# Minibinder design against an FCD domain-containing protein

The target is an FCD domain-containing protein from Streptoalloteichus.

Target sequence: MVCRGLVLGDYLVAVQRFIAQLGQPADIARFHGLAGAVLRGDASALLVFLHTARNRLVAHQAPPEVWDRHDEALSVVVDLAADGATFRRLENDLHRGLLMSYRAAVWE

Starting binder sequence: SELDRLQRRVARLYKRFLRAYARVEDAGEDLVDIFDRFREASRLLKRLKERGGRDRRLRRRIRRMYEELYDEMEEMIEEVRAQ

Structure prediction before any mutation:
């Protein structure tokens, strides 16, 4: 069973790593701020993150791995809406998965 | 059921909507609006099922919400494709 939080966490990390490689300070700060809001359970921030990320992935011809993460995250968003999940349950799953992804990235 | 089938149709269109709308600048408010409305309709559907499915007024409200979402998303997708 794939945890939605882990899928989203891996996606946020993959995008932030890609954006960091592009070296544009405004984008780095923007995605960092959006990721923080997602960690706090802001579903709106996740939607904005997805939208903004896609624009950058197109503009800078992101590799297939980042695109695969994006498509997985998109599917999670569809599932979250269709399930009618309460915001509290979304926050708990997202926070747990994102923390696990962040810790893995830091300790490597 | 009728509403379950409608929800699945909306979910399929919603995925197409997210993909199409990714090219639109300053789309954040529209994305949030559609997401929140889809989630609210789905939440109400769960509530209807918890009540045994017999609340006709709630059933009609949910149907309207899904149908409006579907029509709006189709219009928004067509507008993007026309650009």
């Amino acid at each position: 069973m794939v945890c939605r939080g882990l899928v989203l966490g891996d996606y946020l990390v993959a995008v932030q790593r890609f954006i960091a490689q592009l070296g544009q300070p405004a984008d780095i700060a923007r995605f960092h701020g959006l990721a923080g809001a997602v960690l706090r359970g802001d579903a709106s921030a996740l939607l904005v993150f997805l939208h903004t990320a896609r624009n950058r992935l197109v503009a800078h011809q992101a590799p297939p791995e980042v695109w695969d993460r994006h498509d997985e995250a998109l599917s999670v968003v569809v599932d979250l809406a269709a399930d009618g999940a309460t915001f509290r349950r979304l926050e708990n799953d997202l926070h747990r998965g994102l923390l696990m992804s962040y810790r893995a990235a830091v300790w490597e | 059921s009728e509403l379950d089938r409608l929800q699945r149709r909306v979910a399929r269109l919603y995925k197409r909507f997210l993909r199409a709308y990714a090219r639109v600048e300053d789309a954040g408010e529209d994305l949030v609006d559609i997401f929140d409305r889809f989630r609210e309709a789905s939440r109400l559907l769960k509530r209807l099922k918890e009540r045994g499915g017999r609340d006709r007024r709630l059933r009609r409200r949910i149907r309207r919400m899904y149908e409006e979402l579907y029509d709006e998303m189709e219009e928004m997708i067509e507008e993007v494709r026309a650009q």

All structures and effects described here are computed predictions, and no binding was measured.

## Round 1: A11W and K15L

The A11W/K15L variant is predicted to be far worse than the parent, the best design so far, which here is the starting binder. In the parent's first helix, Ala11 grazes target Val78, while Lys15 lies against target Leu74 and Val78 and hydrogen-bonds to Ser75. The variant cannot be placed reliably. Leucine cannot make that bond and tryptophan may crowd the site, so neither change can be singled out. Both are dropped.

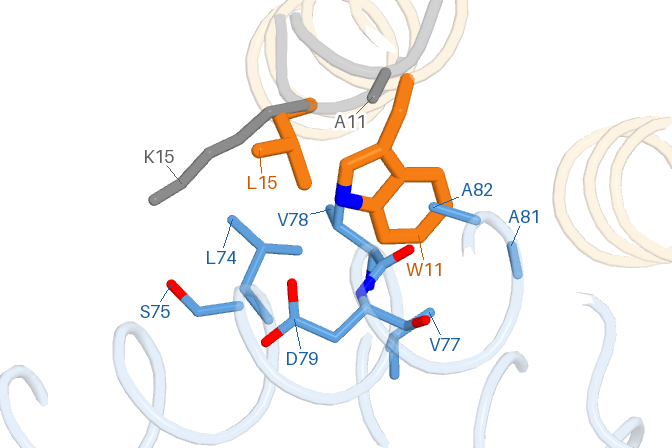
K15L and A11W near target Leu74, Ser75 and Val78, with the variant laid onto the parent's pose, old side chains gray, new ones orange and target residues blue. Here and below, any dashes link polar atoms that lie close in one sampled model; some don't hold up in repeat predictions, and the text doesn't count them.

## Round 2: R19L and R23F

Our model suggests that R19L with R23F leaves recognition of the target about the same. Binder Leu19 keeps the arginine's contact with target Leu74 but loses its salt bridge to Asp71. In the binder's loop, Arg23 only brushes target Asn55, whereas Phe23 rests against Val58. The new nonpolar contact may offset the lost charge pair. The parent stays.

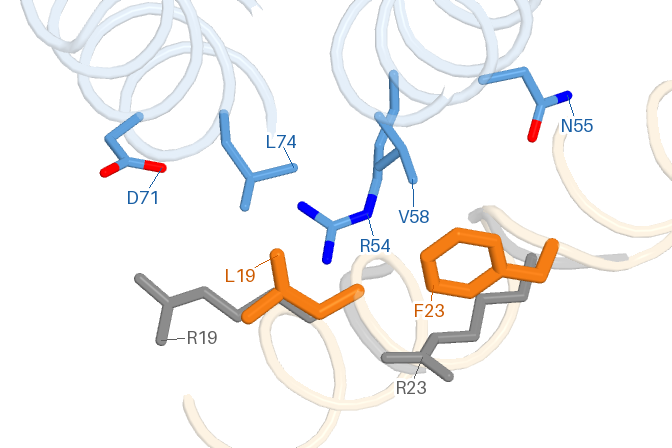
R19L and R23F beside target Asn55, Val58, Asp71 and Leu74.

## Round 3: Q7E and R39E

Following Q7E and R39E, the binder is predicted to bind much more weakly. Parent Gln7 hydrogen-bonds to the backbone of target Ala82, and Arg39, in the binder's second helix, lies against target Gly84. No dependable pose emerges. Both changes bring negative charge toward the region around target Asp83, which may repel it. Neither is kept.

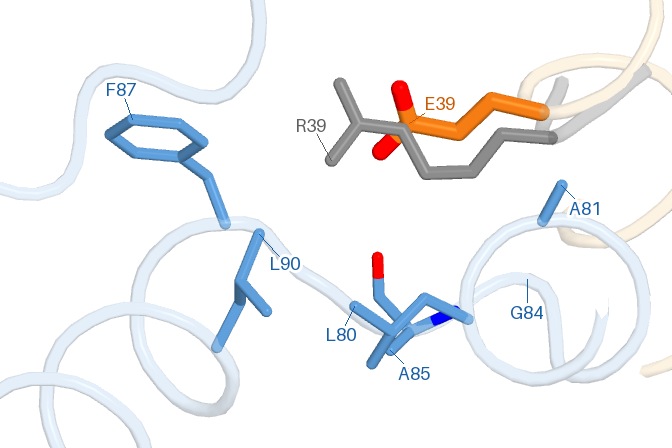
R39E near target Ala81, Gly84 and Ala85, with the variant laid onto the parent's pose.

## Round 4: Y14L and L18I

The predicted verdict on Y14L with L18I is detrimental. Parent Tyr14 and Leu18 cover target Val78 and Leu74, respectively. The variant's placement is uncertain, but a smaller side chain at 14 and a differently branched one at 18 may fit this nonpolar stretch less closely. The parent stands.

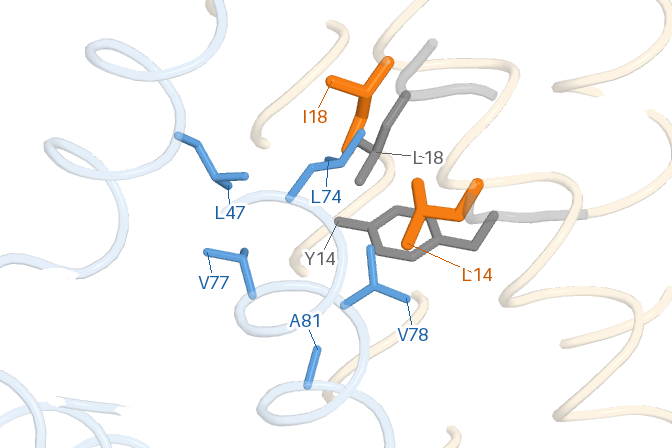
Y14L and L18I facing target Leu74, Val77 and Val78.

## Round 5: Y21S and V32I

The model suggests that Y21S with V32I hinders recognition. Tyr21, in the parent's loop, skims target His51, and Val32 sits against target Ser44. These modest contacts do not explain the decline, and the variant has no reliable pose to inspect. Both changes are discarded.

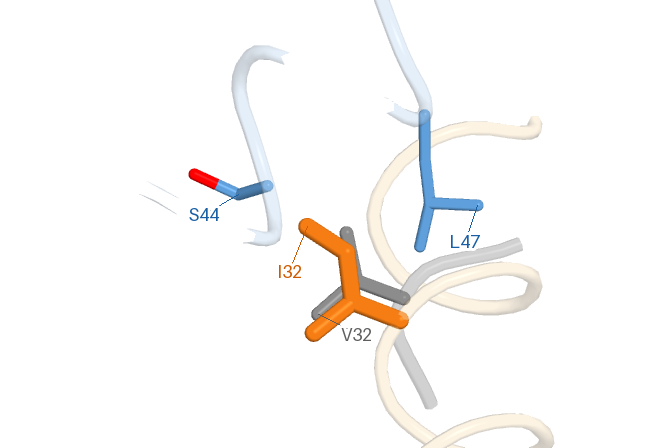
V32I beside target Ser44 and Leu47.

## Round 6: A11G and K46P

With A11G and K46P, predicted binding is far weaker. Parent Ala11 has only a light contact with target Val78, but Lys46 hydrogen-bonds to the backbone of target Asp83. The variant's position is unresolved. Proline cannot supply that bond, and both glycine and proline tend to destabilize helices, so the fold may suffer too. The parent is retained.

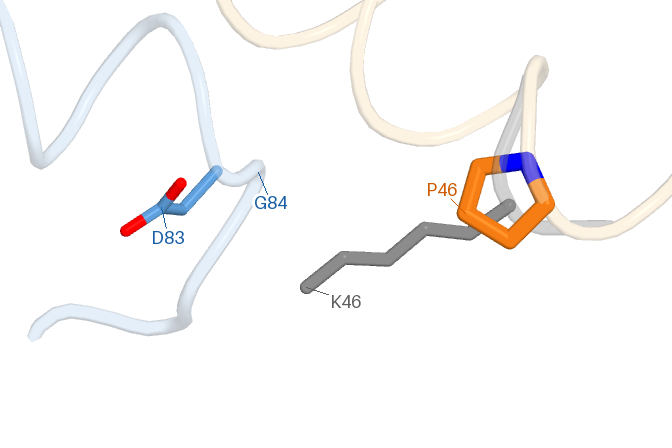
K46P beside target Asp83 and Gly84.

## Round 7: V24S and F38M

The V24S/F38M variant is predicted to be strongly detrimental. The backbone of parent Val24 hydrogen-bonds to target His51, and Phe38 covers target Ala81 and Ala82. No trustworthy pose is found. Flexible methionine may cover these small alanines less well than a flat ring, or serine may loosen the loop. Neither change carries forward.

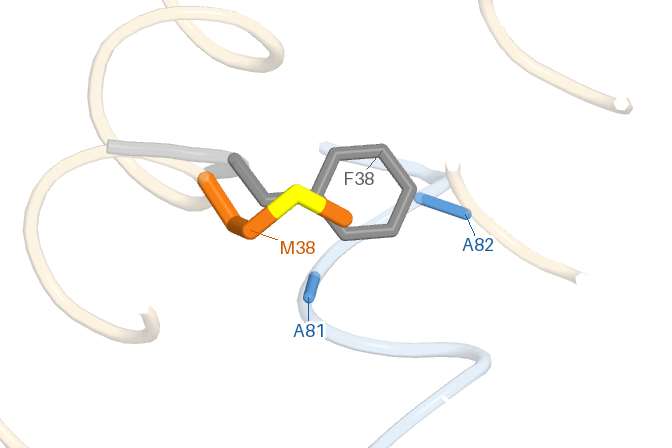
F38M facing target Ala81 and Ala82.

## Round 8: V32K and R39G

Our model suggests that V32K with R39G enhances recognition. Binder position 32 switches from target Ser44 to Phe87, against which lysine can lay its hydrocarbon stem. Gly39 only grazes target Ala81, Gly84 and Ala85.

Elsewhere, binder Lys15 gains a salt bridge to target Asp71, and the backbones of binder Arg19 and Tyr21 bond to target Arg54 and His51, respectively. Binder Leu31 leaves target His51, and binder Phe35 leaves target Leu47. The gain may come from this broader resettling. The variant becomes the parent.

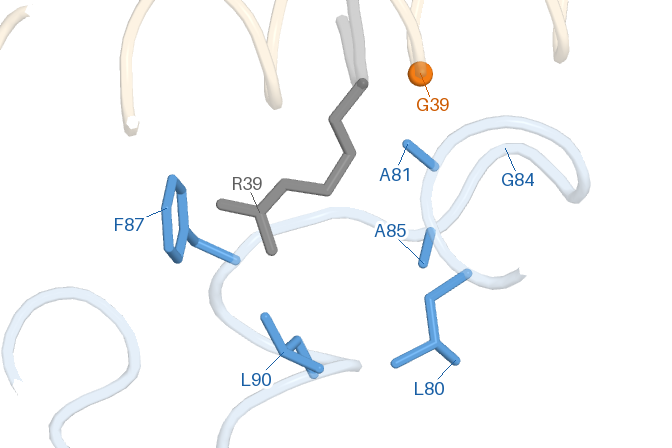
R39G near target Ala81, Gly84, Ala85 and Phe87.

## Round 9: F35W and S42P

After F35W and S42P, the binder is expected to bind far more weakly. Parent Phe35 nestles among target Val77, Leu80, Ala81, Ala85, Phe87 and Leu90, while Ser42 hydrogen-bonds to the backbone of target Ala82. The variant cannot be positioned with confidence. Tryptophan may fit this patch poorly, and proline removes the hydroxyl and may kink the helix. Both are dropped.

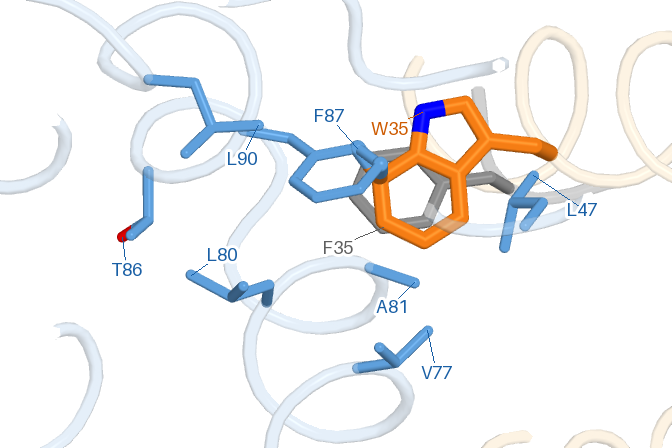
F35W among target Val77, Leu80, Ala81, Phe87 and Leu90.

## Round 10: R43Q and L48W

The computed verdict on R43Q with L48W is unfavorable. Binder Arg43 hydrogen-bonds to the backbone of target Gly84, which the shorter glutamine hardly reaches. Neither residue at binder position 48 engages the target consistently. Binder Arg19 also loses its backbone bond to target Arg54, and binder Lys46 its contact with target Asp83. These losses may explain the decline, and the parent stays.

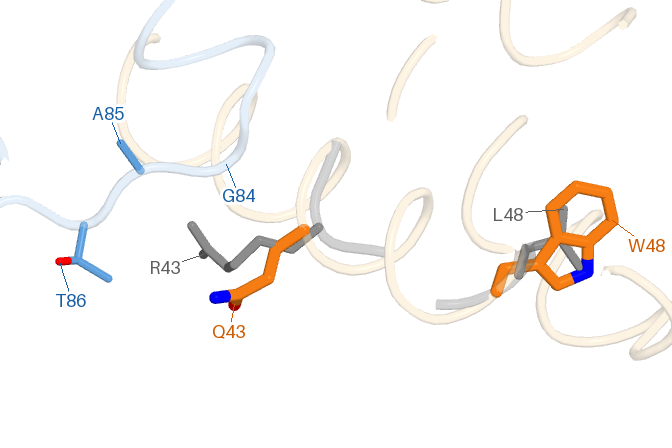
R43Q and L48W, with target Gly84, Ala85 and Thr86.

## Round 11: K32I and G39H

The model indicates that K32I with G39H greatly hinders recognition. Binder Ile32 gives up the lysine's contact with target Phe87 and just brushes Leu47. His39 spreads along the target loop from Gly84 to Phe87 and hydrogen-bonds to the Ala85 backbone.

Meanwhile, binder Lys15 loses its salt bridge to target Asp71, and binder Arg43 its bond to target Gly84. More contact at an edited position evidently need not improve the whole interface. Neither change is kept.

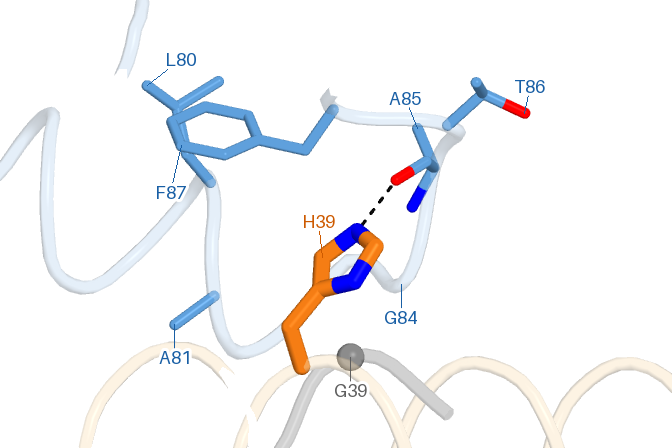
G39H against target Gly84, Ala85, Thr86 and Phe87.

## Round 12: A22G and G39R

Following A22G and G39R, the binder is predicted to bind more strongly. Binder Gly22 preserves the alanine's backbone bond to target His51, and the restored Arg39 lies against target Gly84 again. Binder Leu31 regains target His51 and binder Lys32 meets target Ser44, although the backbone bonds from binder Arg19 and Tyr21 disappear.

Glycine may let the loop turn more easily. Since Arg39 is now back, the gain in round 8 probably did not depend on removing it. This variant is the new parent.

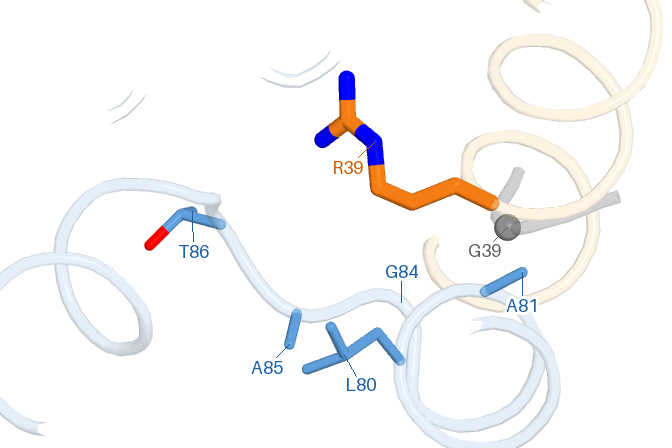
G39R beside target Ala81, Gly84 and Ala85.

## Round 13: Q7L and S42H

The Q7L/S42H variant is predicted to be highly detrimental. Parent Gln7 hydrogen-bonds to the backbone of target Ala82, and Ser42 to that of target Ala81 and Ala82. The variant has no credible pose. Leucine lacks a polar group, and histidine may be too bulky so close to the end of the target helix. The parent stands.

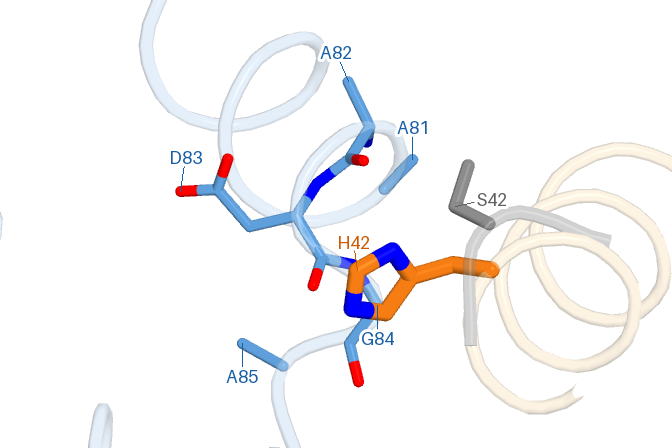
S42H near target Ala81, Ala82 and Asp83, with the variant laid onto the parent's pose.

## Round 14: K15Q and F35W

Our model suggests that K15Q with F35W sharply impairs recognition. Binder Gln15 still hydrogen-bonds to target Ser75 and touches Val78, but being neutral it loses the salt bridge to Asp71. Binder Trp35 keeps the phenylalanine's contacts with target Leu47, Val77 and Ala81 and adds Ala43. Either the missing charge or strain from the larger ring could be responsible. Both changes are dropped.

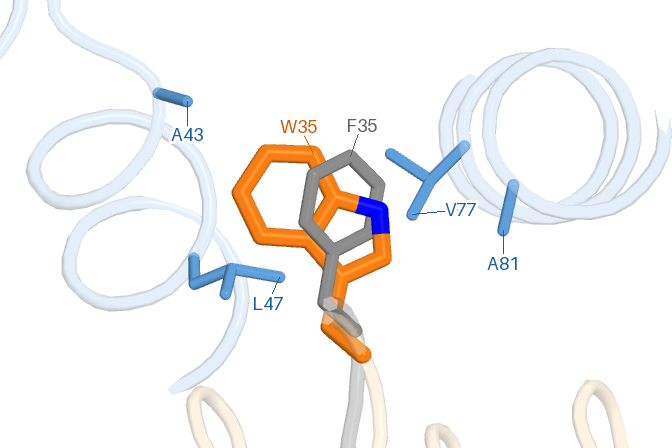
F35W against target Ala43, Leu47, Val77 and Ala81.

## Round 15: Y14L and G22F

With Y14L and G22F, predicted binding weakens. Binder Leu14 retains target Val78 but no longer reaches Val77. Phe22 keeps its backbone bond to target His51 and adds side-chain contacts with Leu47, Leu50, His51, Arg54 and Leu74. However, binder Lys15, Leu18 and Arg39 lose target Val78, Val77 and Gly84, respectively, so the new ring may be shifting the helices. The parent is retained.

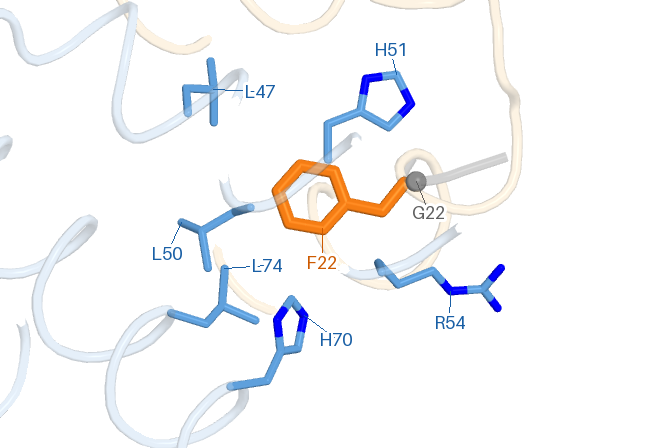
G22F among target Leu47, Leu50, His51, Arg54 and Leu74.

## Round 16: A20V and R23P

The predicted verdict on A20V with R23P is beneficial. Binder Val20 brushes target Arg54, where alanine made no lasting contact. Pro23 removes a positive charge close to that same arginine and lightly touches it and target Asn55. Less repulsion and a stiffer loop are plausible reasons, though the neutral result with Phe23 in round 2 cautions against crediting charge alone.

Binder Arg19 regains its backbone bond to target Arg54 and reaches Trp67, while binder Ser42 loses its bond to target Ala82. Both changes pass into the new parent.

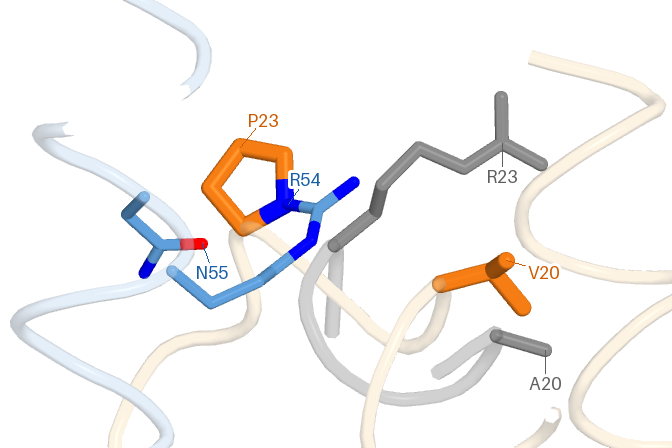
A20V and R23P beside target Arg54 and Asn55.

## Round 17: K15Y and R39K

The model suggests that K15Y with R39K severely hinders recognition. Parent Lys15 touches target Leu74 and Val78 and hydrogen-bonds to Ser75, while Arg39 rests on target Ala81 and Gly84. Neither replacement maintains contact with the target, and binder Tyr21 and Leu31 lose target His51 and Leu47, respectively. The binder appears displaced, perhaps because tyrosine fits poorly in the lysine's place. The parent stays.

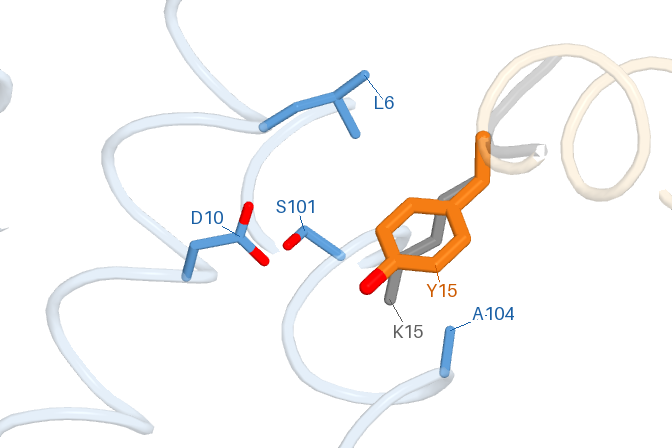
K15Y with target Leu6, Asp10, Ser101 and Ala104, with the old binder laid onto the new pose.

## Round 18: Q7N and A27F

Following Q7N and A27F, the binder is expected to bind more weakly. Binder Asn7 still bonds to the backbone of target Ala82, and Phe27 touches target His51 as alanine did, so the direct contacts explain little. Binder Arg19 loses close contact with target Trp67 and Asp71, and binder Gly22 loses its backbone bond to target Arg54. These losses may outweigh new polar contacts from binder Lys15 and Ser42. Neither change is kept.

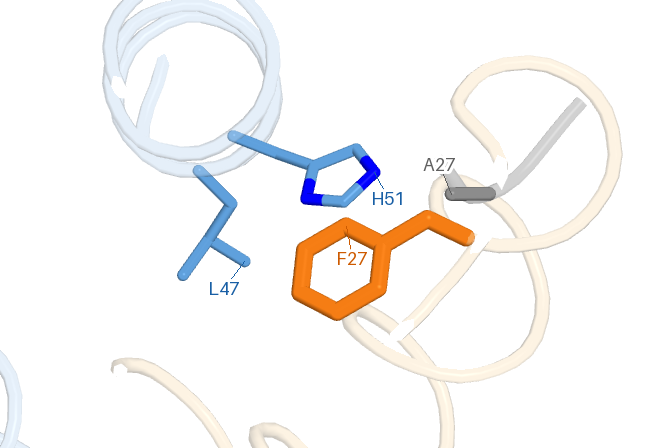
A27F beside target Leu47 and His51.

## Round 19: R19T and L31F

The R19T/L31F variant is predicted to be far worse. Binder Thr19 keeps the backbone bond to target Arg54 but loses the salt bridge to Asp71 and the contacts with Trp67 and Leu74. Phe31 meets target Leu47 and His51 just as leucine did, yet the backbone bonds from binder Tyr21 and Val24 to that histidine disappear.

Leu19 was tolerated in round 2 and still reached target Leu74, so lost reach or a disturbed loop may matter more than lost charge. Both changes are dropped.

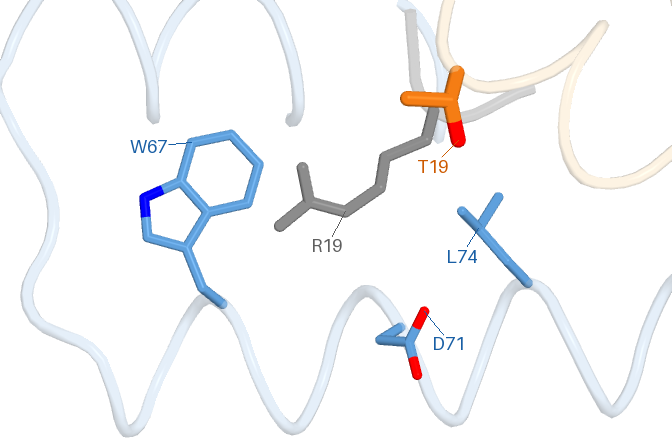
R19T facing target Trp67, Asp71 and Leu74.

## The final design

The best design is the one from round 16, carrying A20V, A22G, R23P and V32K, with Arg39 restored. It is predicted to bind far better than the starting binder, and its interface is modelled with confidence.

Final binder sequence: SELDRLQRRVARLYKRFLRVYGPVEDAGEDLKDIFDRFREASRLLKRLKERGGRDRRLRRRIRRMYEELYDEMEEMIEEVRAQ

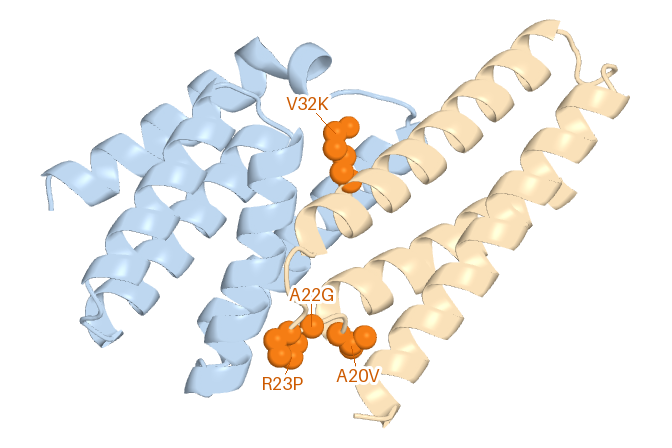
The final complex, with the target pale blue, the binder pale orange and side chains that differ from the start as orange spheres.

## What the predictions favor for this target

Because changes come in pairs, preferences at single positions are inferences. The predictions favor nonpolar coverage of target Leu47, Leu74, Val77, Val78, Ala81 and Ala82 by binder Tyr14, Leu18, Leu31, Phe35 and Phe38. Long, positive side chains suit binder positions 15 and 19, where they can cross target Leu74 and reach Ser75 or Asp71.

Near the end of that target helix, the predictions favor hydrogen-bond donors at binder positions 7 and 46 for the backbone of target Ala82 and Asp83, with a small serine at 42 and arginine at 39. Lysine at binder position 32 features in every improved design. Beside target His51 and Arg54, the favored binder has Val20, Gly22 and an uncharged Pro23, with its loop bonding through the backbone.

The choices to avoid, each seen only alongside another change, are glutamate at binder positions 7 and 39, proline in the second helix, replacement of Lys15, leucine at 14, isoleucine at 32, and larger rings at 22, 27, 31 or 35.